The target is ribosome-binding factor A from the Patescibacteria group, a small protein of a family that helps the small ribosomal subunit mature. The site combines one face of the helix near its N-terminus, where charged and nonpolar side chains mix, with neighbouring loops. The binder is a nanobody (VHH).

Target sequence: MSERQLKMSALISELAAEFLGSESNRLSLITVTRADISPDFARATIYISVFPDDKEEEALHFTRRKRAAFRDMLKKRLSVRRIPFVEFELDYGEKNRQRIDEISNDVQ

Starting nanobody: EVQLVESGGGLVQAGGSLRLSCAASGFTVSDYFMDWYRQAPGKQRVVVASIFGKRFIFYSNSVKGRFTISRDNAKNTVYLQMNSLKPEDTAVYYCAAMRVVSLGSWEDYWGQGTQVTVSS

All structures and outcomes described here are computed predictions, and none comes from an experiment. Residues are numbered sequentially along each chain, not by an antibody scheme.

At the start, the binder's F33, F52, F56, F58, V100 and W106 lie along the target helix. Its D35 forms a salt bridge with target K7, its Y37 hydrogen-bonds to target E3, and its R55 pairs with target E14. From CDR3, L103 reaches the target's loops at F41 and R82. Each step changes the binder and is compared with the running best, which is initially this design.

The first step, F33Y in CDR1, is predicted to be very harmful. The phenylalanine rests against target K7, A10 and L11, whereas the tyrosine variant cannot be placed on the target with confidence. The only addition is a hydroxyl, so this spot probably lacks room or a partner for a polar tip.

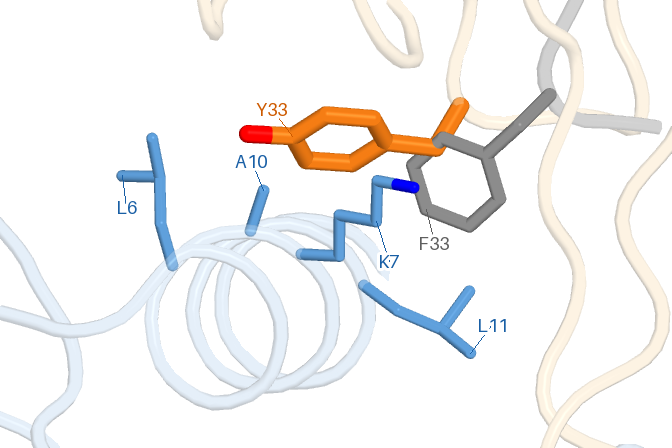
F33Y beside target L6, K7, A10 and L11, with the old side chain gray, the new one orange and target residues blue. The close-ups each come from a single predicted structure, whose polar contacts are dashed; some don't hold up in repeat predictions, and the text doesn't count them.

V100P, in CDR3, is predicted to make little difference and is not kept. Proline preserves the valine's contacts with target M8 and L11 and adds target V80. Either small nonpolar residue seems to suit this patch.

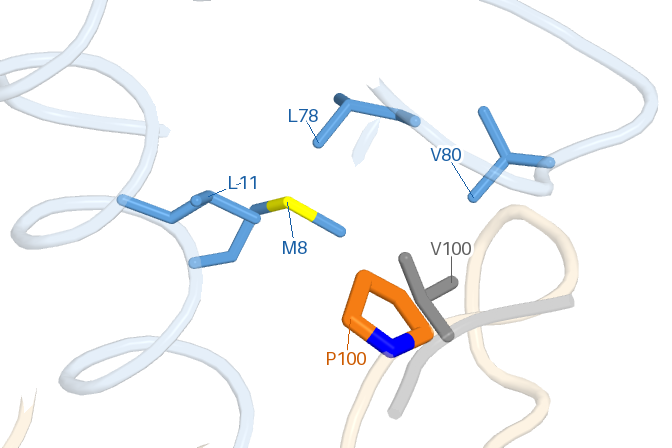
V100P with target M8, L11, L78 and V80.

In CDR2, F52Y is predicted to be harmless but no help, so F52 stays. Both rings lie against target L11 and E14, suggesting that this position has space for a hydroxyl.

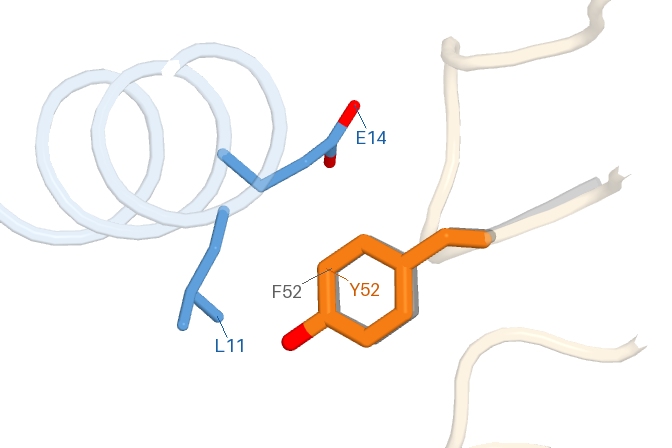
F52Y next to target L11 and E14.

W106E is predicted to impair binding. Tryptophan lies against target R4 and K7, and the glutamate variant has no reliable modelled placement. An acid looks attractive beside two basic residues, but arginine and lysine also have long carbon stems, which a broad ring probably covers better.

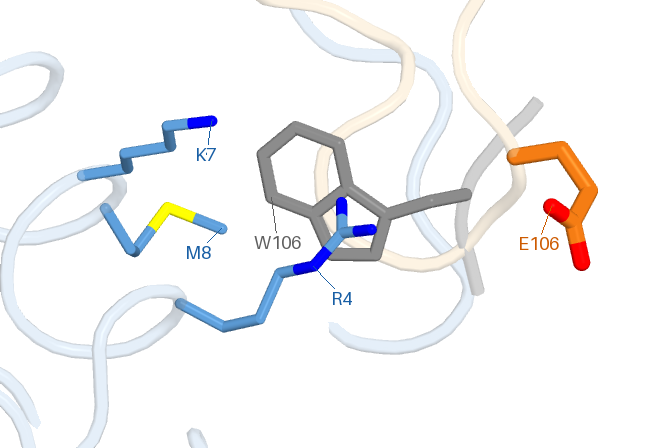
W106E among target R4, K7 and M8.

S102D brings a predicted gain and joins the running best. Serine only grazes target V80, while aspartate also brushes target R81 and R82. These contacts are light, so attraction between its negative charge and the two arginines is a likelier explanation than packing.

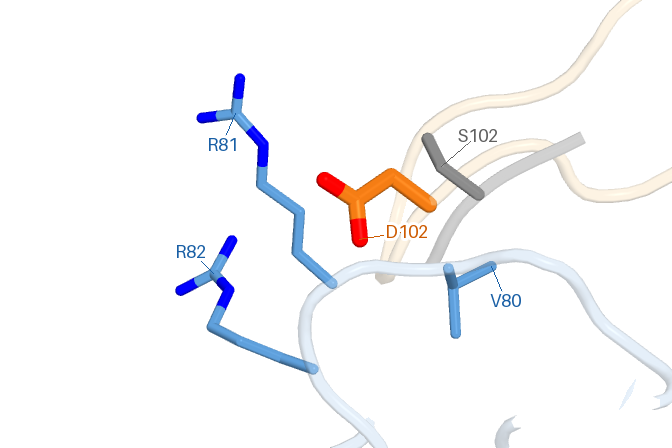
S102D facing target V80, R81 and R82.

With L103I, predicted binding is about level, and leucine stays. Isoleucine still meets target F41 but gives up target R82. In this design, moving the side chain's branch point has no evident cost.

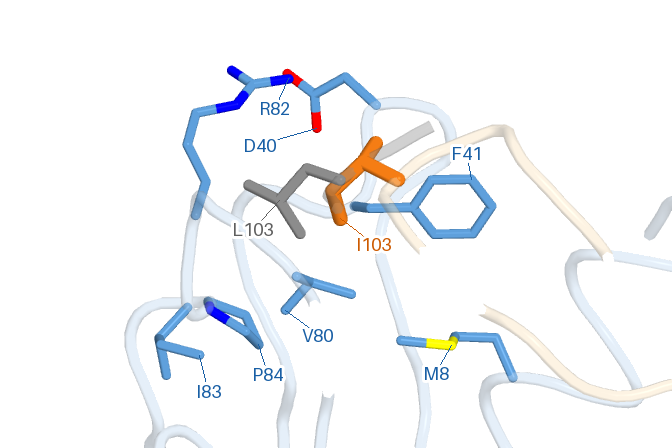
L103I with surrounding target residues, including F41, R82, I83 and P84.

The W106Y variant is predicted to bind more weakly. Tyrosine keeps the contacts with target R4 and K7 and adds hydrogen bonds to the backbone of target R4 and M8. Elsewhere, binder M98 and L103 pick up target K7 and M8 respectively, but binder F33 leaves target L11 and binder D108 loses a salt bridge to target R4. Those losses, or the smaller ring itself, may outweigh the new bonds.

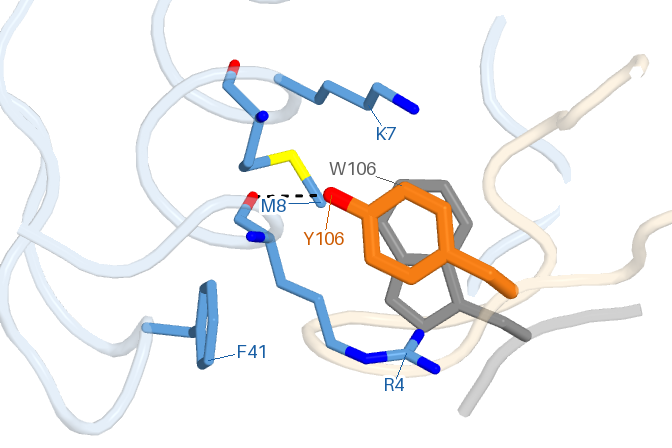
W106Y beside target R4, K7, M8 and F41.

The next step combines V100P and D108Y. The pair is predicted to improve binding, and both changes are carried forward. Where valine touches only target M8 in the running best, proline meets M8, L11 and V80. At binder position 108, a salt bridge to target R4 gives way to a glancing contact.

The binder also shifts. Its V101 forms a backbone-to-backbone hydrogen bond with target R81, its D102 settles against that arginine, and its M98 meets target K7. In exchange, binder F33 leaves target A10 and binder R55 loses its salt bridge to target E14. A closer fit to the arginine loop may explain the gain. V100P alone was neutral in the starting design and D108Y has no separate test, so neither can claim the credit.

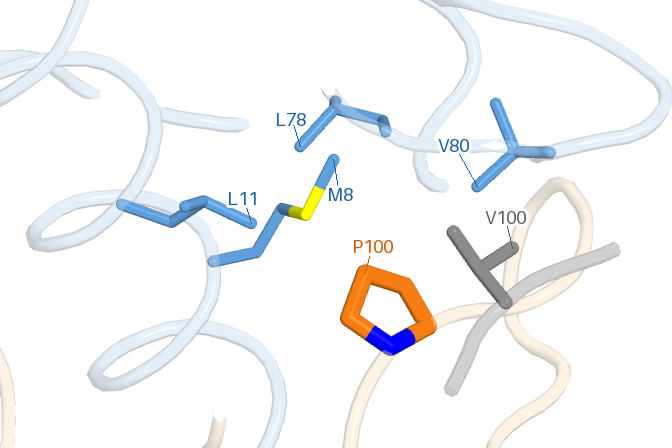
V100P, one of the paired changes, with target M8, L11, L78 and V80.

L103M is a predicted loss. Leucine now nestles among target F41, A42, R82, I83 and P84, while methionine reaches target M8 but leaves A42 and I83. The binder moves, and its V101 and D102 lose their hydrogen bond and packing, respectively, with target R81. The longer chain seems to unseat CDR3 from the loop.

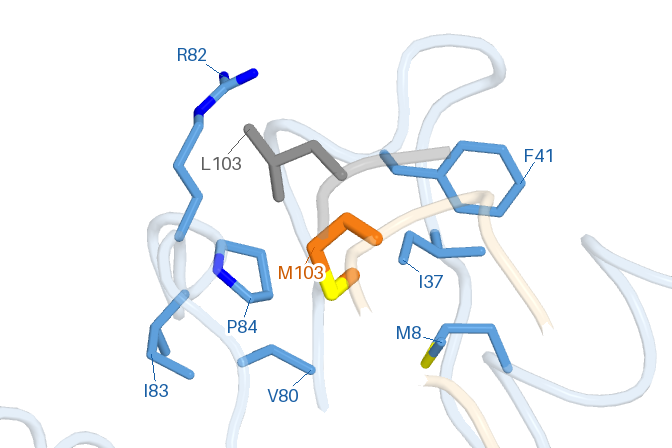
L103M amid target residues including M8, F41, R82, I83 and P84.

I57E, in CDR2, is predicted to be neutral and is not adopted. Isoleucine only skims the target's I100, and glutamate makes no lasting contact, so little appears to be at stake here.

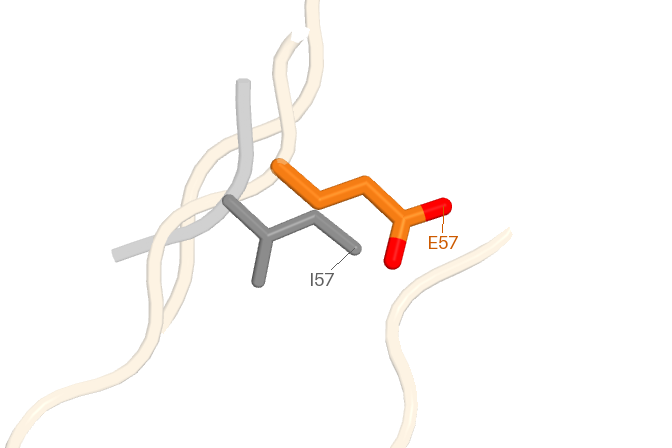
I57E, with no target residue near enough to draw.

Y108E leaves predicted binding essentially unchanged, so tyrosine remains. Glutamate replaces a faint contact with target R4 by a salt bridge, while binder M98 loses its contact with target K7. The effects may cancel, or the bridge may be worth little, as is common where water competes for the charges.

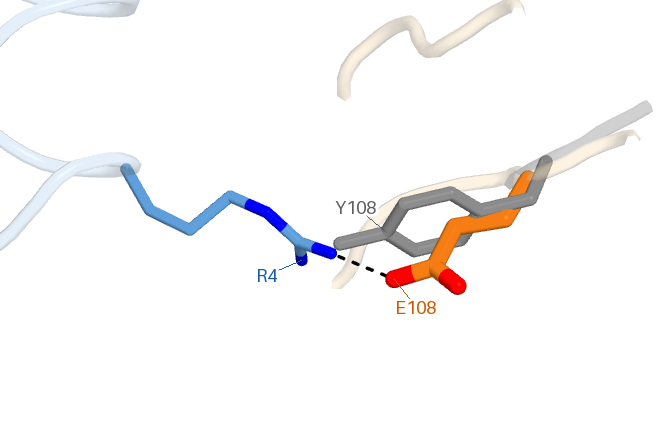
Y108E near target R4.

R99K and D102T together give a large predicted loss. In the running best, D102 lies against target R81 and R82, and holds R82 through both a salt bridge and a hydrogen bond to its backbone. Threonine instead engages target S79, while lysine loses the slight touch that binder R99 had there. The binder shifts, regaining target A10 with F33 but pulling its P100 off target M8 and V80 and its F56 off target K7. Losing the aspartate is a plausible cause, though this step cannot separate the changes.

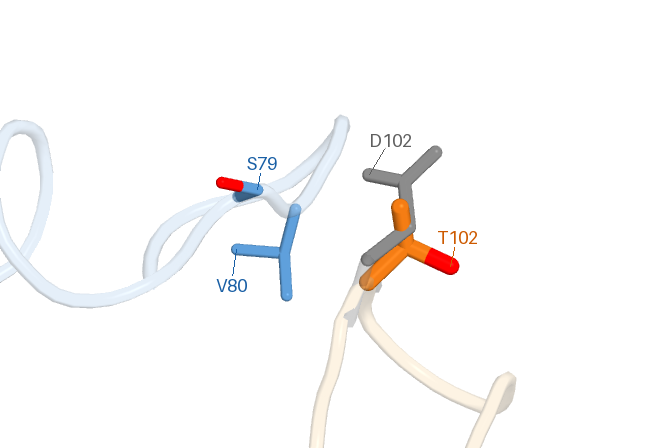
D102T with target S79 and V80, the old binder superimposed on the new pose.

Combining F33Y with L103Q is predicted to impair binding severely. The original residues cover target K7 and L11 on the helix and the loop pocket around target F41 and I83, and the variant finds no dependable pose. F33Y was already very harmful alone in the predictions, so the cost of the polar glutamine is unknown.

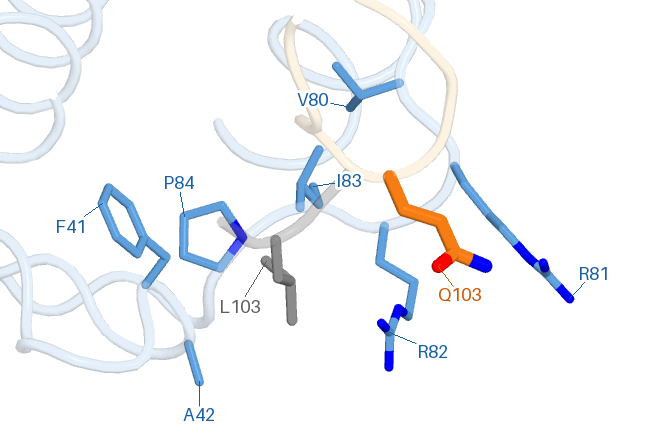
L103Q, with the variant overlaid on the earlier design's pose, among target residues including F41, A42, R82, I83 and P84.

The variant carrying R55T and D102E is predicted to bind much more weakly. Threonine loses the hydrogen bonds that binder R55 makes to target S13 and E14. Glutamate keeps the negative charge yet only brushes target V80, R81 and R82. Binder V101 also loses its bond to target R81, and binder L103 leaves target A42. An extra methylene may put the acid out of position, but either change could contribute.

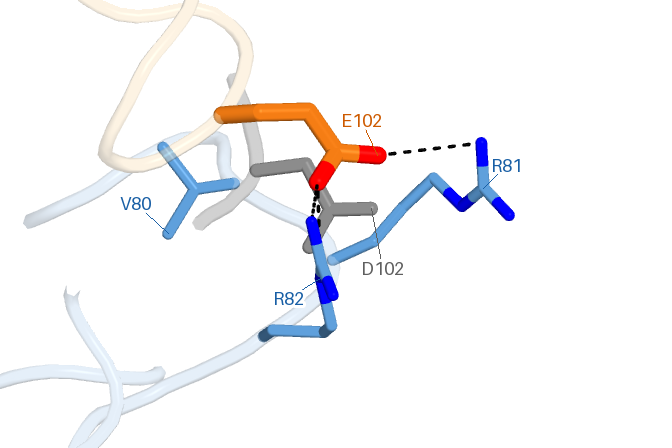
D102E alongside target V80, R81 and R82.

R55Y is predicted to be harmless, without enough benefit to replace the running best. Tyrosine drops the hydrogen bond to target S13 but keeps the backbone bond to target E14 and leans against that residue. Binder F56 gains its own backbone bond to target E14. A positive charge therefore seems dispensable at binder position 55.

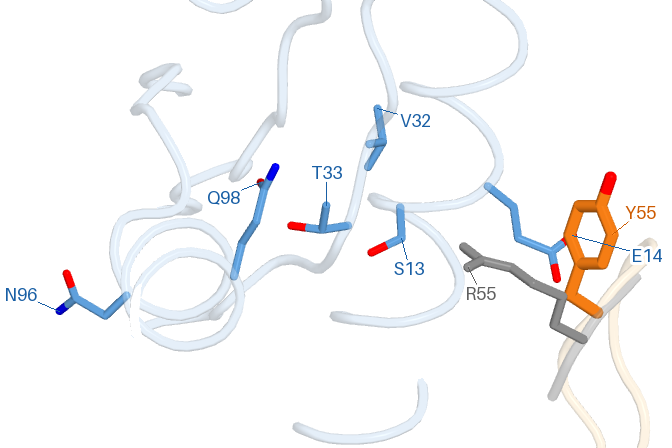
R55Y with nearby target residues, including S13, E14 and V32.

F56I is predicted to be helpful and enters the running best. Phenylalanine touches target K7 and A10, whereas isoleucine meets A10, L11 and E14. As the binder shifts, its F58 comes onto target K7 and A10, although its K54 loses a backbone bond to target E14 and its P100 leaves target L11. The smaller, branched side chain probably lets CDR2 sit more snugly along the helix.

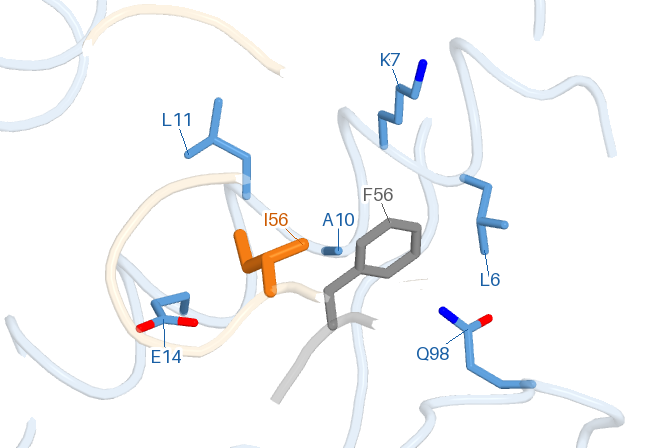
F56I beside target residues including K7, A10, L11 and E14.

D102S, which restores the starting residue, is predicted to weaken binding. The aspartate's packing, its salt bridge and its hydrogen bond to the backbone of target R82 give way to light touches on target V80, R81 and R82. As a lone change, it supports the view that the aspartate itself matters.

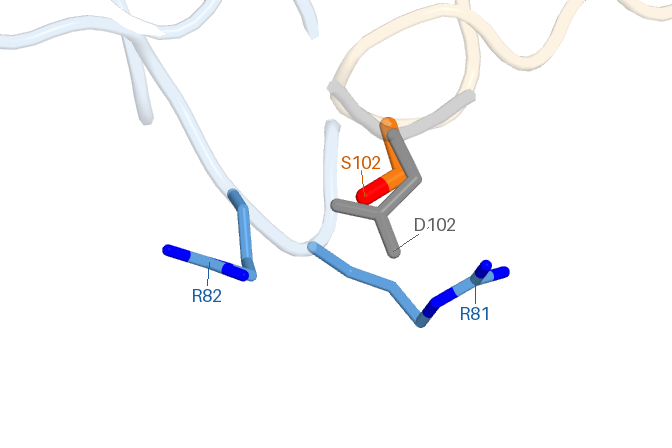
D102S next to target R81 and R82.

D102Q produces a large predicted loss. Glutamine merely grazes target V80 and R81, with none of the aspartate's hold on target R82, and binder L103 slips off target P84. Being both uncharged and longer may explain why it fares worse than serine.

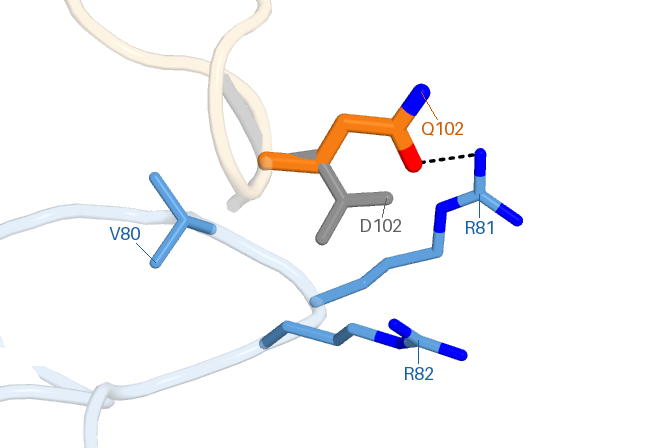
D102Q with target V80, R81 and R82.

The best design overall carries F56I, V100P, S102D and D108Y. It is predicted to bind much more tightly than the start, with moderate confidence in the modelled interface.

Its sequence: EVQLVESGGGLVQAGGSLRLSCAASGFTVSDYFMDWYRQAPGKQRVVVASIFGKRIIFYSNSVKGRFTISRDNAKNTVYLQMNSLKPEDTAVYYCAAMRPVDLGSWEYYWGQGTQVTVSS

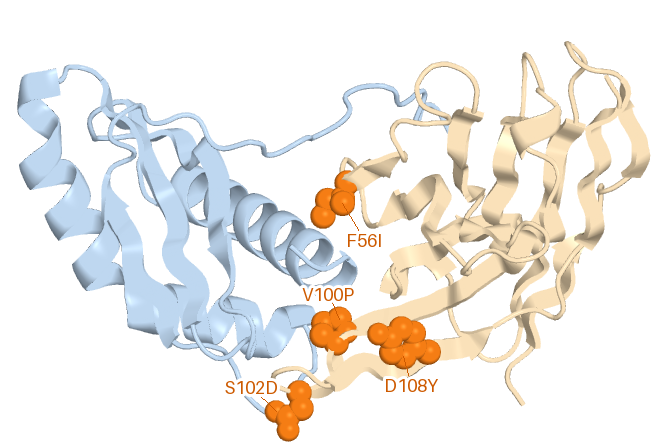
The whole final complex, with the target pale blue, the binder pale orange and the side chains that differ from the start as orange spheres.

Taken together, the predictions favor a binder that covers the target helix with well-fitted nonpolar side chains and holds the arginine loop with a short acid. Along the helix, they favor binder F33 on target K7 and L11, binder I56 on target A10, L11 and E14, and the broad ring of binder W106 across target R4, K7 and M8. Binder D35 and Y37 supply polar contacts to target K7 and E3, though neither is varied here. At the loops, the predictions favor aspartate at binder position 102 against target R81 and R82, and a branched nonpolar residue at 103, with leucine retained and isoleucine tolerated in an earlier design. Binder P100 spans target M8 and V80, but its predicted benefit appears only when introduced with D108Y.

Binder positions 52, 55, 57 and 108 each accept a substitution with little predicted effect. The changes to avoid, according to the predictions, are a hydroxyl on F33, a smaller ring or an acid in place of W106, methionine at 103, and an uncharged or, less certainly, a longer side chain in place of D102.